# Editing a nanobody against human carboxypeptidase Z

The starting design was a nanobody (VHH) with no reliably predicted position on its target, human carboxypeptidase Z (CPZ). Every structure here was computed, and each effect on binding reflects a model's assessment of the interface rather than a measurement.

Target sequence: NPAGECHRPPAADSATCVDLQLRTCSDAAYNHTTFPNLLQHRSWEVVEASSEYILLSVLHQLLEGQCNPDLRLLGCAVLAPRCEGGWVRRPCRHICEGLREVCQPAFDAIDMAWPYFLDCHRYFTREDEGCYDP

Starting nanobody: QVQLQESGGGLVQPGGSLRLSCAASGFTFDSYGMSWVRQAPGEGREWVSSINPSGGHTFYADSVKGRFTIARDNVKNTLYLLMDSLKSDDTAVYYCAKPYSGKYAFPWDYWGQGTQVTVSS

A model of the two together, with the target as the first chain:
Amino acid sequence: NPAGECHRPPAADSATCVDLQLRTCSDAAYNHTTFPNLLQHRSWEVVEASSEYILLSVLHQLLEGQCNPDLRLLGCAVLAPRCEGGWVRRPCRHICEGLREVCQPAFDAIDMAWPYFLDCHRYFTREDEGCYDP
Amino acid sequence: QVQLQESGGGLVQPGGSLRLSCAASGFTFDSYGMSWVRQAPGEGREWVSSINPSGGHTFYADSVKGRFTIARDNVKNTLYLLMDSLKSDDTAVYYCAKPYSGKYAFPWDYWGQGTQVTVSS
Repeated sequence: NPAGECHRPPAADSATCVDLQLRTCSDAAYNHTTFPNLLQHRSWEVVEASSEYILLSVLHQLLEGQCNPDLRLLGCAVLAPRCEGGWVRRPCRHICEGLREVCQPAFDAIDMAWPYFLDCHRYFTREDEGCYDP
Repeated sequence: QVQLQESGGGLVQPGGSLRLSCAASGFTFDSYGMSWVRQAPGEGREWVSSINPSGGHTFYADSVKGRFTIARDNVKNTLYLLMDSLKSDDTAVYYCAKPYSGKYAFPWDYWGQGTQVTVSS
């Protein structure tokens, strides 16, 4: 699967890389992303209005600096996945799993579940499938 | 079936106070964390405050800490936002928001219709 999901041909517009334009993700190690993103949002307007993006934008405040920036950047890889040469690279599962183990106590302390859109087995791929380290 | 109805907004001078209410129905209110979110004209939505199901843990955006207080009454199924020391930057439509998952305050999948707060001299 050239789109990094390895299970279907990409939609016509999934081969188009666009500039990453999310302020909350401006420090990502890459400059290009694509639509739809891994949550199937199709425009910046939809992403910026989403509760998923709002959570990422305030994560530092909620966790009092814990897990930042690594966890925020993990979420950026879901909402603005890396796009190279017209293909999406998915973030590595083991990075997600490692962060969940380290950061889960911070979420427990504020009575907050691990965010559903950071499901390590749904949005993140194994290292042997060509993932990247966000 | 889920309904969230905000009220208590209005016009107030800088330094003034308002109390917002959100009447909730159609779900088991005391099993859900709740949030207030606001949207100023021409701007995106901004998280304001959240509260866990029992009311024992409260969370605030830096822009409102020390001035706003979130509270809930689980008998009346009502969420509150007590706003003190209001500034012109607080002018916005204020929404209460219900999370997707039970006892957690984030992320949100349901919003009320909002109540307008206007702070002007």

Residues are numbered sequentially along each chain, not by an antibody scheme. Each design was made from, and compared with, the best one so far, called the parent.

## 1. H57Q

The first edit replaced H57, in the nanobody's CDR2 loop, with glutamine. With the parent's placement uncertain, no contacts could be assigned to the histidine. The predicted effect was negative, and the starting design remained the parent. The glutamine design also lacked a dependable pose, so contacts could not explain the decline.

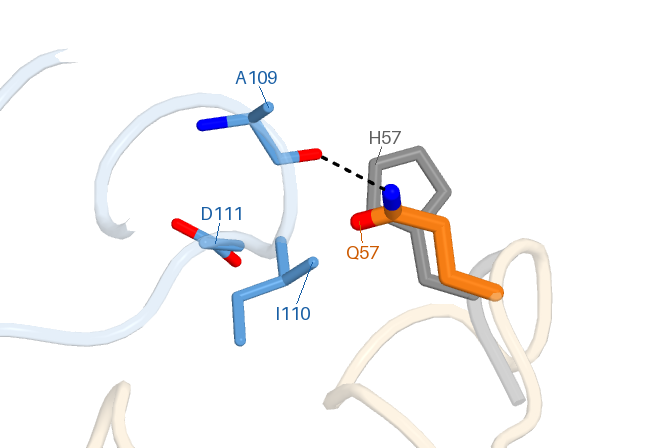
H57Q is shown with the old side chain in gray, the new one in orange, and target residues A109, I110 and D111 in blue. The close-ups each come from a single predicted structure, whose polar contacts are dashed; the discussion ignores those that don't recur across predictions.

## 2. H57R

The same histidine, with no known partners, became arginine, which is longer and positively charged. The modelled interface improved, and H57R was carried forward.

R57 formed a salt bridge with target D111 and a hydrogen bond to the backbone of target A109. Arginine's reach and charge probably helped settle the nanobody at this site, since glutamine is neutral and histidine usually is too.

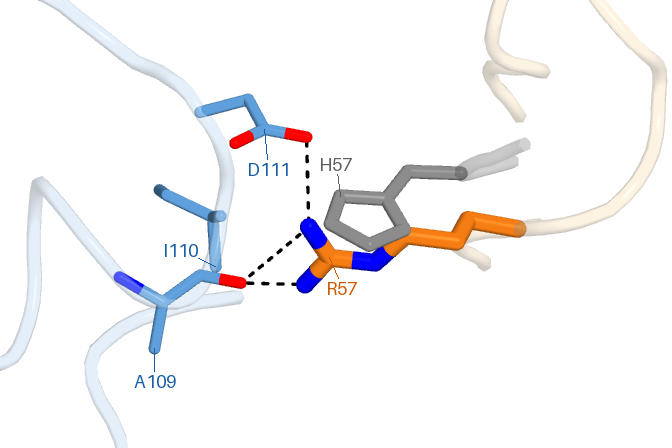
H57R is shown with target A109, I110 and D111.

## 3. A105S

In the nanobody's CDR3 loop, A105 had no consistent contact with the target. Changing it to serine left the modelled interface essentially unchanged, and the edit was not kept.

S105 made a backbone-to-backbone hydrogen bond with target D111, which did not involve its new hydroxyl. Elsewhere, nanobody W47 lost its packing against target Q61, as did nanobody F59 against target L62. The gain and the losses may have cancelled out.

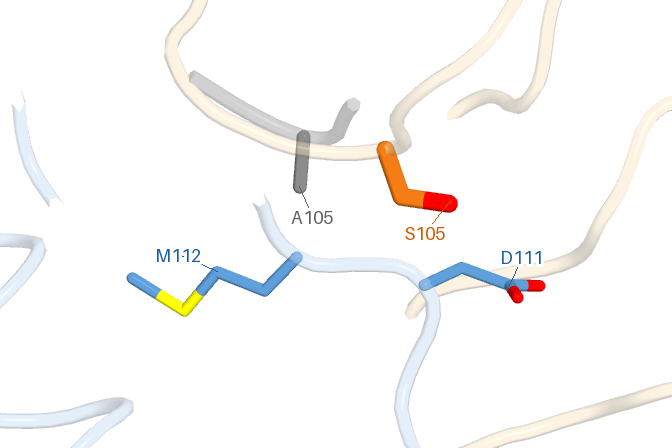
A105S is shown with target D111 and M112.

## 4. A105Y

This design swapped the same unengaged alanine for a much larger tyrosine. The predicted effect was about neutral, so the parent retained alanine.

Y105 hydrogen-bonded to the backbone of target I110, and the nanobody shifted. Its R57 traded the salt bridge with target D111 for one with target E64, its D62 packed against target Q61, and its K103 made a backbone hydrogen bond with target A113. Meanwhile, nanobody R45 and W47 came away from target I54 and Q61, respectively. The shift seemed to exchange one set of contacts for another of similar value.

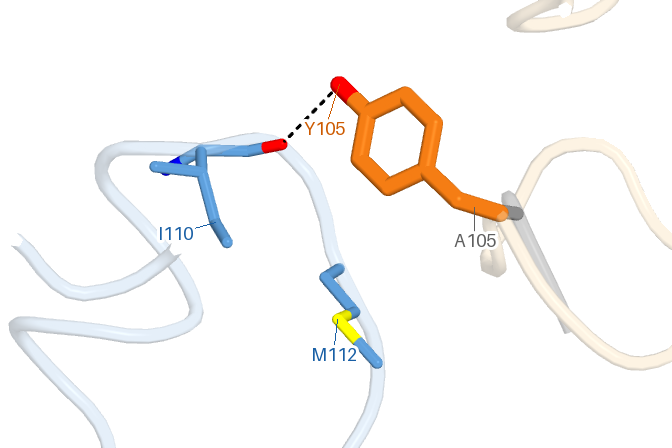
A105Y is shown with target I110 and M112.

## 5. W108S

Nanobody W108, in CDR3, rested against I54 on a target helix. When it was cut down to serine, the modelled interface deteriorated sharply, and the edit was dropped.

The nanobody could no longer be placed with confidence. A small polar side chain probably could not cover the hydrophobic isoleucine as tryptophan's broad ring system had.

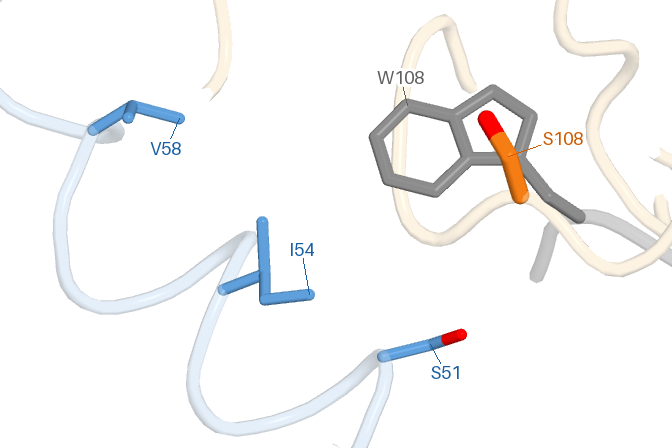
W108S is shown with target S51, I54 and V58.

## 6. W108M

Methionine, a flexible hydrophobic residue, next replaced the tryptophan lying against target I54. The predicted effect was negative, and W108 stayed.

Again there was no trustworthy pose from which to read contacts. The penalty was smaller than with serine, suggesting that hydrophobicity supplied part of what this position needed, while tryptophan's size or flat shape supplied more.

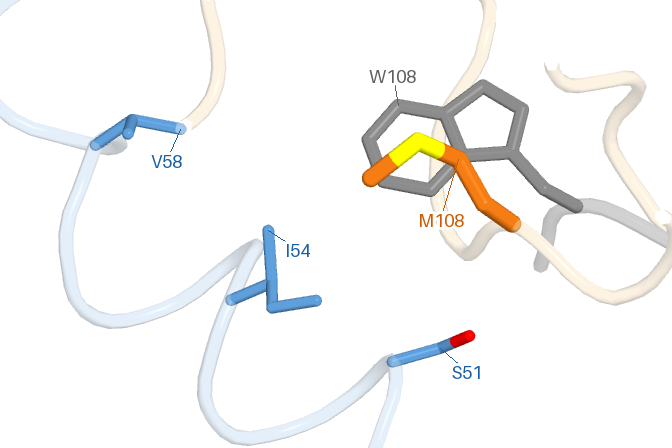
W108M is shown with target S51, I54 and V58.

## 7. A105W

Nanobody A105, still without a steady partner, was changed to tryptophan. The modelled interface improved greatly, and this design, carrying H57R and A105W, became the parent.

W105 packed against target L62 and M112 and hydrogen-bonded to the backbone of target I110. Nanobody R57 and F59 gained packing against target D111, though F59 left target L62. Nanobody D62 took over from its fellow framework residue W47 against target Q61 and no longer sat near the like-charged target E64.

Tyrosine had bonded to the same backbone without a net benefit. The likely difference was that tryptophan's larger ring also spanned two hydrophobic side chains, one from a target helix and one from a target loop.

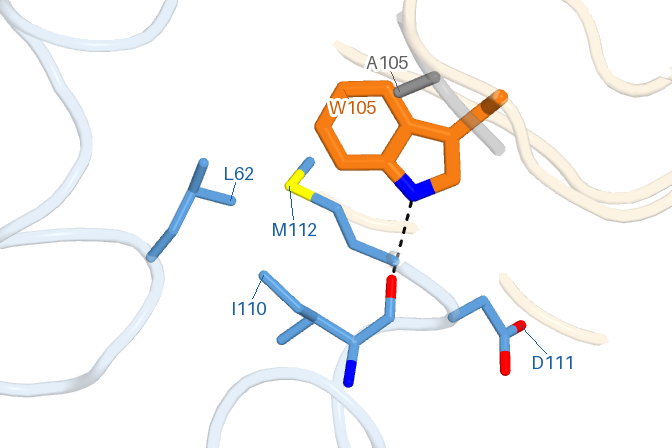
A105W is shown with target L62, I110, D111 and M112.

## 8. F59Y

In CDR2, nanobody F59 lay against target I110 and D111. Adding a hydroxyl to make tyrosine had a negative predicted effect, and the parent stood.

Y59 packed against target L62 and I110 and hydrogen-bonded to target D111 and the backbone of target A109. Among other changes, nanobody R45, R57 and F106 lost packing against target I54, D111 and Y116, respectively, and nanobody D62 again approached target E64. Those losses and the charge repulsion may have outweighed the new hydrogen bonds, which also had to repay the cost of stripping water from the hydroxyl.

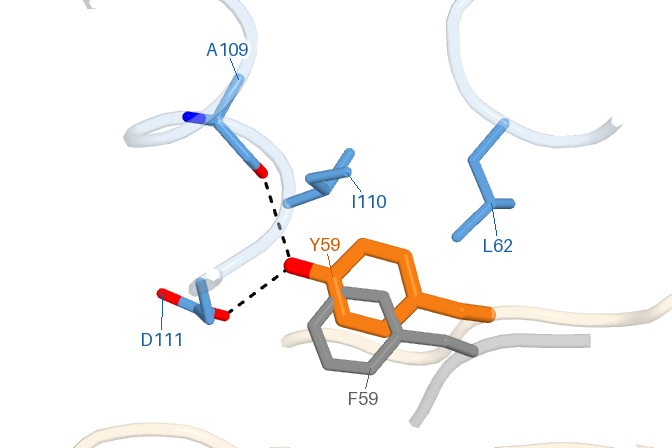
F59Y is shown with target L62, A109, I110 and D111.

## 9. Y104W

Nanobody Y104, in CDR3, lay along target loop residues D111, M112 and A113. With tryptophan in its place, the modelled interface deteriorated markedly, so tyrosine was retained.

W104 touched the same residues and added a hydrogen bond to the backbone of target D111, so its own contacts did not explain the result. However, nanobody R57 and F59 lost their packing against that aspartate, and several framework contacts rearranged. The bulkier ring may have disturbed its neighbours' fit.

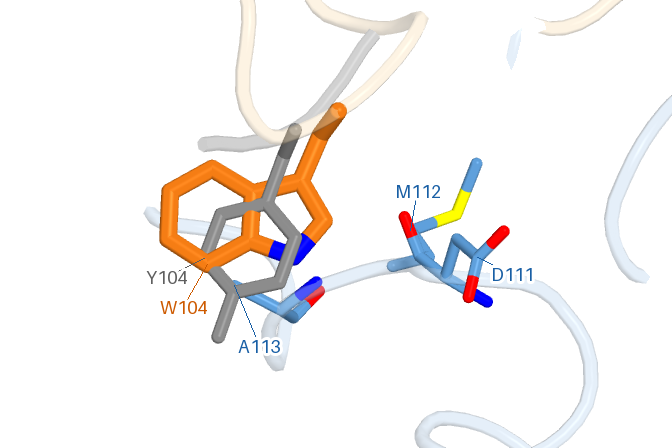
Y104W is shown with target D111, M112 and A113.

## 10. F59W

This edit enlarged nanobody F59, which touched target I110 and D111, to tryptophan. The predicted effect was positive, and F59W joined H57R and A105W in the parent.

W59 kept the same partners, while nanobody R57 lost its packing against target D111 but retained the salt bridge. These contacts offered no clear explanation. Possibly the broader ring covered the same patch more fully, without the rearrangement that accompanied tyrosine.

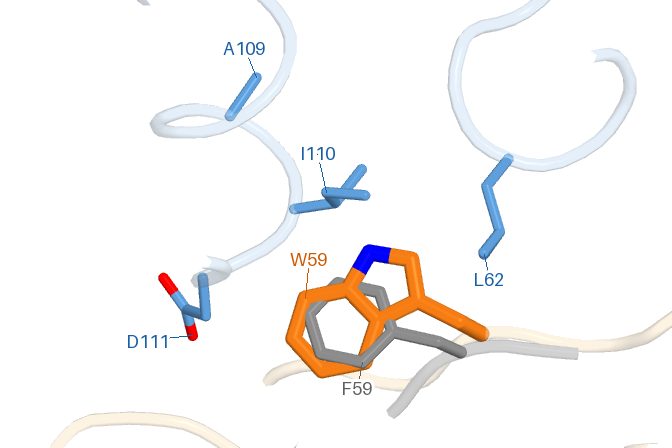
F59W is shown with target L62, A109, I110 and D111.

## 11. W105F

Nanobody W105, which bridged target L62 and M112 and bonded to the backbone of target I110, became phenylalanine. The predicted effect was strongly negative, and the edit was discarded.

F105 only grazed target I110. Nanobody W59 and Y104 both lost packing against target D111, and Y104 also left target M112, although some contacts formed elsewhere. Phenylalanine is smaller than tryptophan and its ring has no hydrogen-bond donor, so it probably could not hold the target loop in the same way.

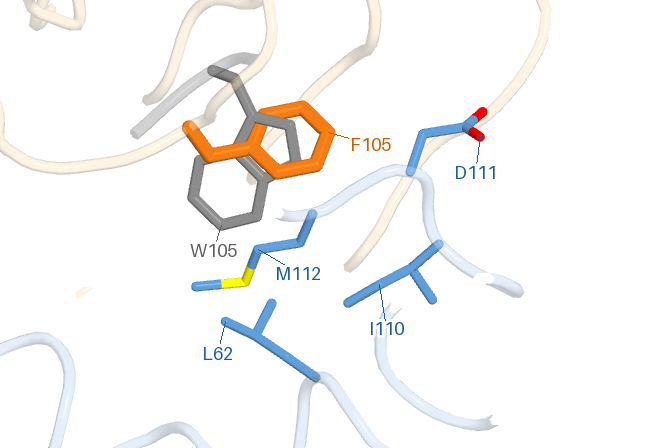
W105F is shown with target L62, I110, D111 and M112.

## 12. F106R

In CDR3, nanobody F106 sat among target S51, L55, M112, Y116 and F117. Replacing it with arginine made the modelled interface deteriorate severely, and the parent was kept.

No reliable binding position emerged. The phenylalanine had occupied a largely hydrophobic pocket, where burying a charge without an acidic partner would probably be costly.

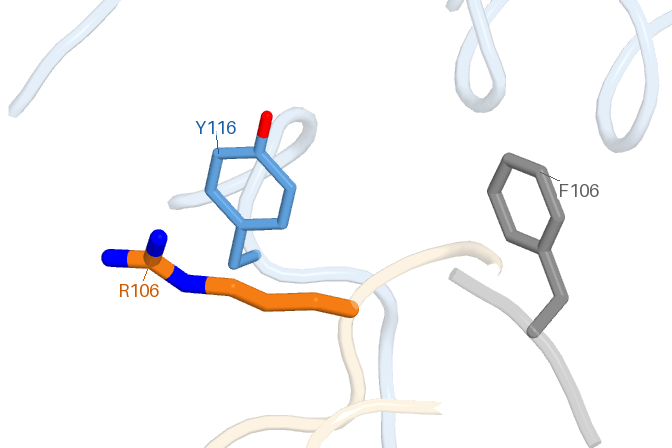
F106R is shown with target Y116, with the old nanobody laid onto the new pose.

## 13. F106M

The phenylalanine in that pocket was then exchanged for methionine. This edit had a large negative predicted effect and was not carried forward.

M106 still reached target S51, L55, Y116 and F117, and added target E52, but missed target M112. Despite some gains elsewhere, nanobody R57 lost its salt bridge, nanobody W59 left target D111, and nanobody R45 left target I54. Hydrophobicity alone seemed insufficient: the pocket probably favored a rigid ring beside its own aromatic residues.

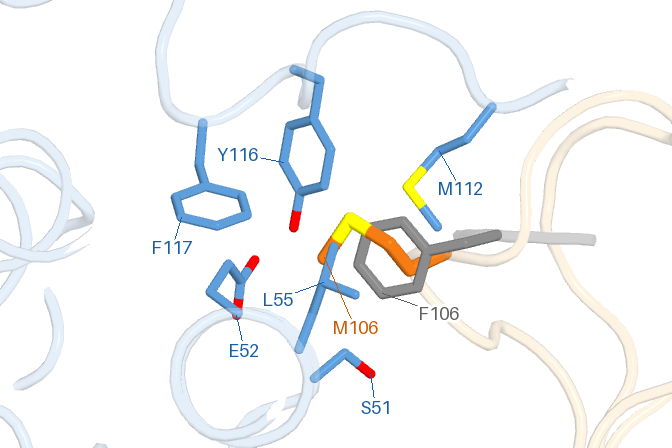
F106M is shown with target S51, E52, L55, M112, Y116 and F117.

## 14. Y104F

This edit removed the hydroxyl from nanobody Y104, which rested on target D111, M112 and A113. The modelled interface held about steady, and the parent kept its tyrosine.

F104 packed against the same residues. Together with Y104W, this suggested that ring size mattered here and that the hydroxyl contributed little.

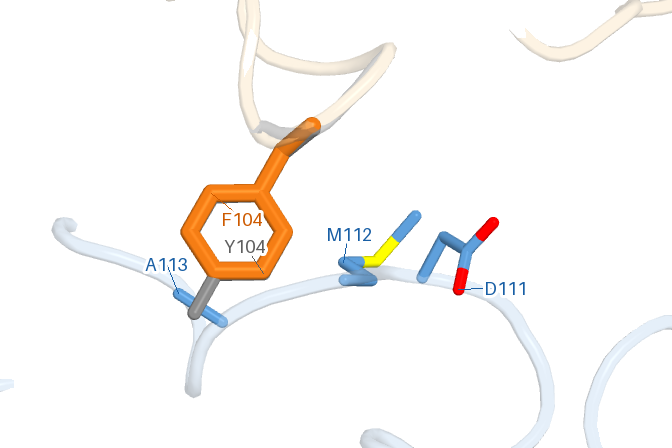
Y104F is shown with target D111, M112 and A113.

## The best design and what the predictions favor

The best design was design 10, combining H57R, F59W and A105W. Its modelled interface was greatly improved over the start and was predicted with confidence.

Final nanobody: QVQLQESGGGLVQPGGSLRLSCAASGFTFDSYGMSWVRQAPGEGREWVSSINPSGGRTWYADSVKGRFTIARDNVKNTLYLLMDSLKSDDTAVYYCAKPYSGKYWFPWDYWGQGTQVTVSS

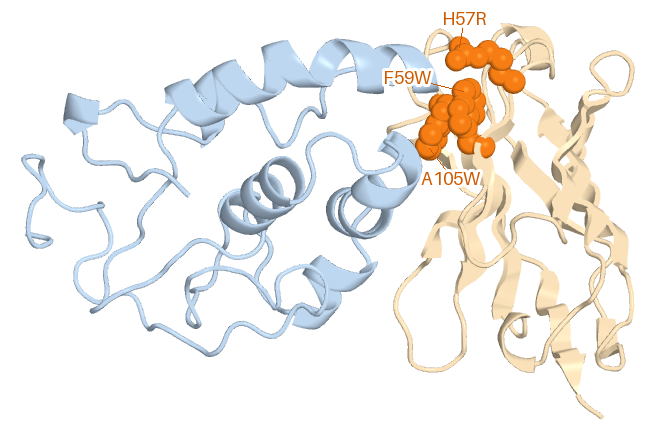
The final complex is shown with the target in pale blue, the nanobody in pale orange, and the side chains changed by H57R, F59W and A105W as orange spheres.

Against this face of CPZ, the predictions favor an aromatic CDR3 with each ring matched to its site. On the nanobody, position 104 suits tyrosine or phenylalanine along target D111 to A113. Position 105 suits tryptophan, which reaches target L62 and M112 while bonding to the loop backbone. Position 106 suits phenylalanine in the pocket around target L55, Y116 and F117, and position 108 suits tryptophan against target S51 and I54.

In CDR2, they favor arginine at 57 to pair with target D111, and tryptophan at 59 over target I110 and D111. Nanobody R45, W47, D62 and P107 complete the modelled interface but were not varied.

The predictions disfavor glutamine at nanobody position 57, tyrosine at 59, tryptophan at 104, a smaller side chain at 105, and loss of the ring at 106 or 108. They also caution against pursuing an extra hydrogen bond at the expense of the surrounding packing.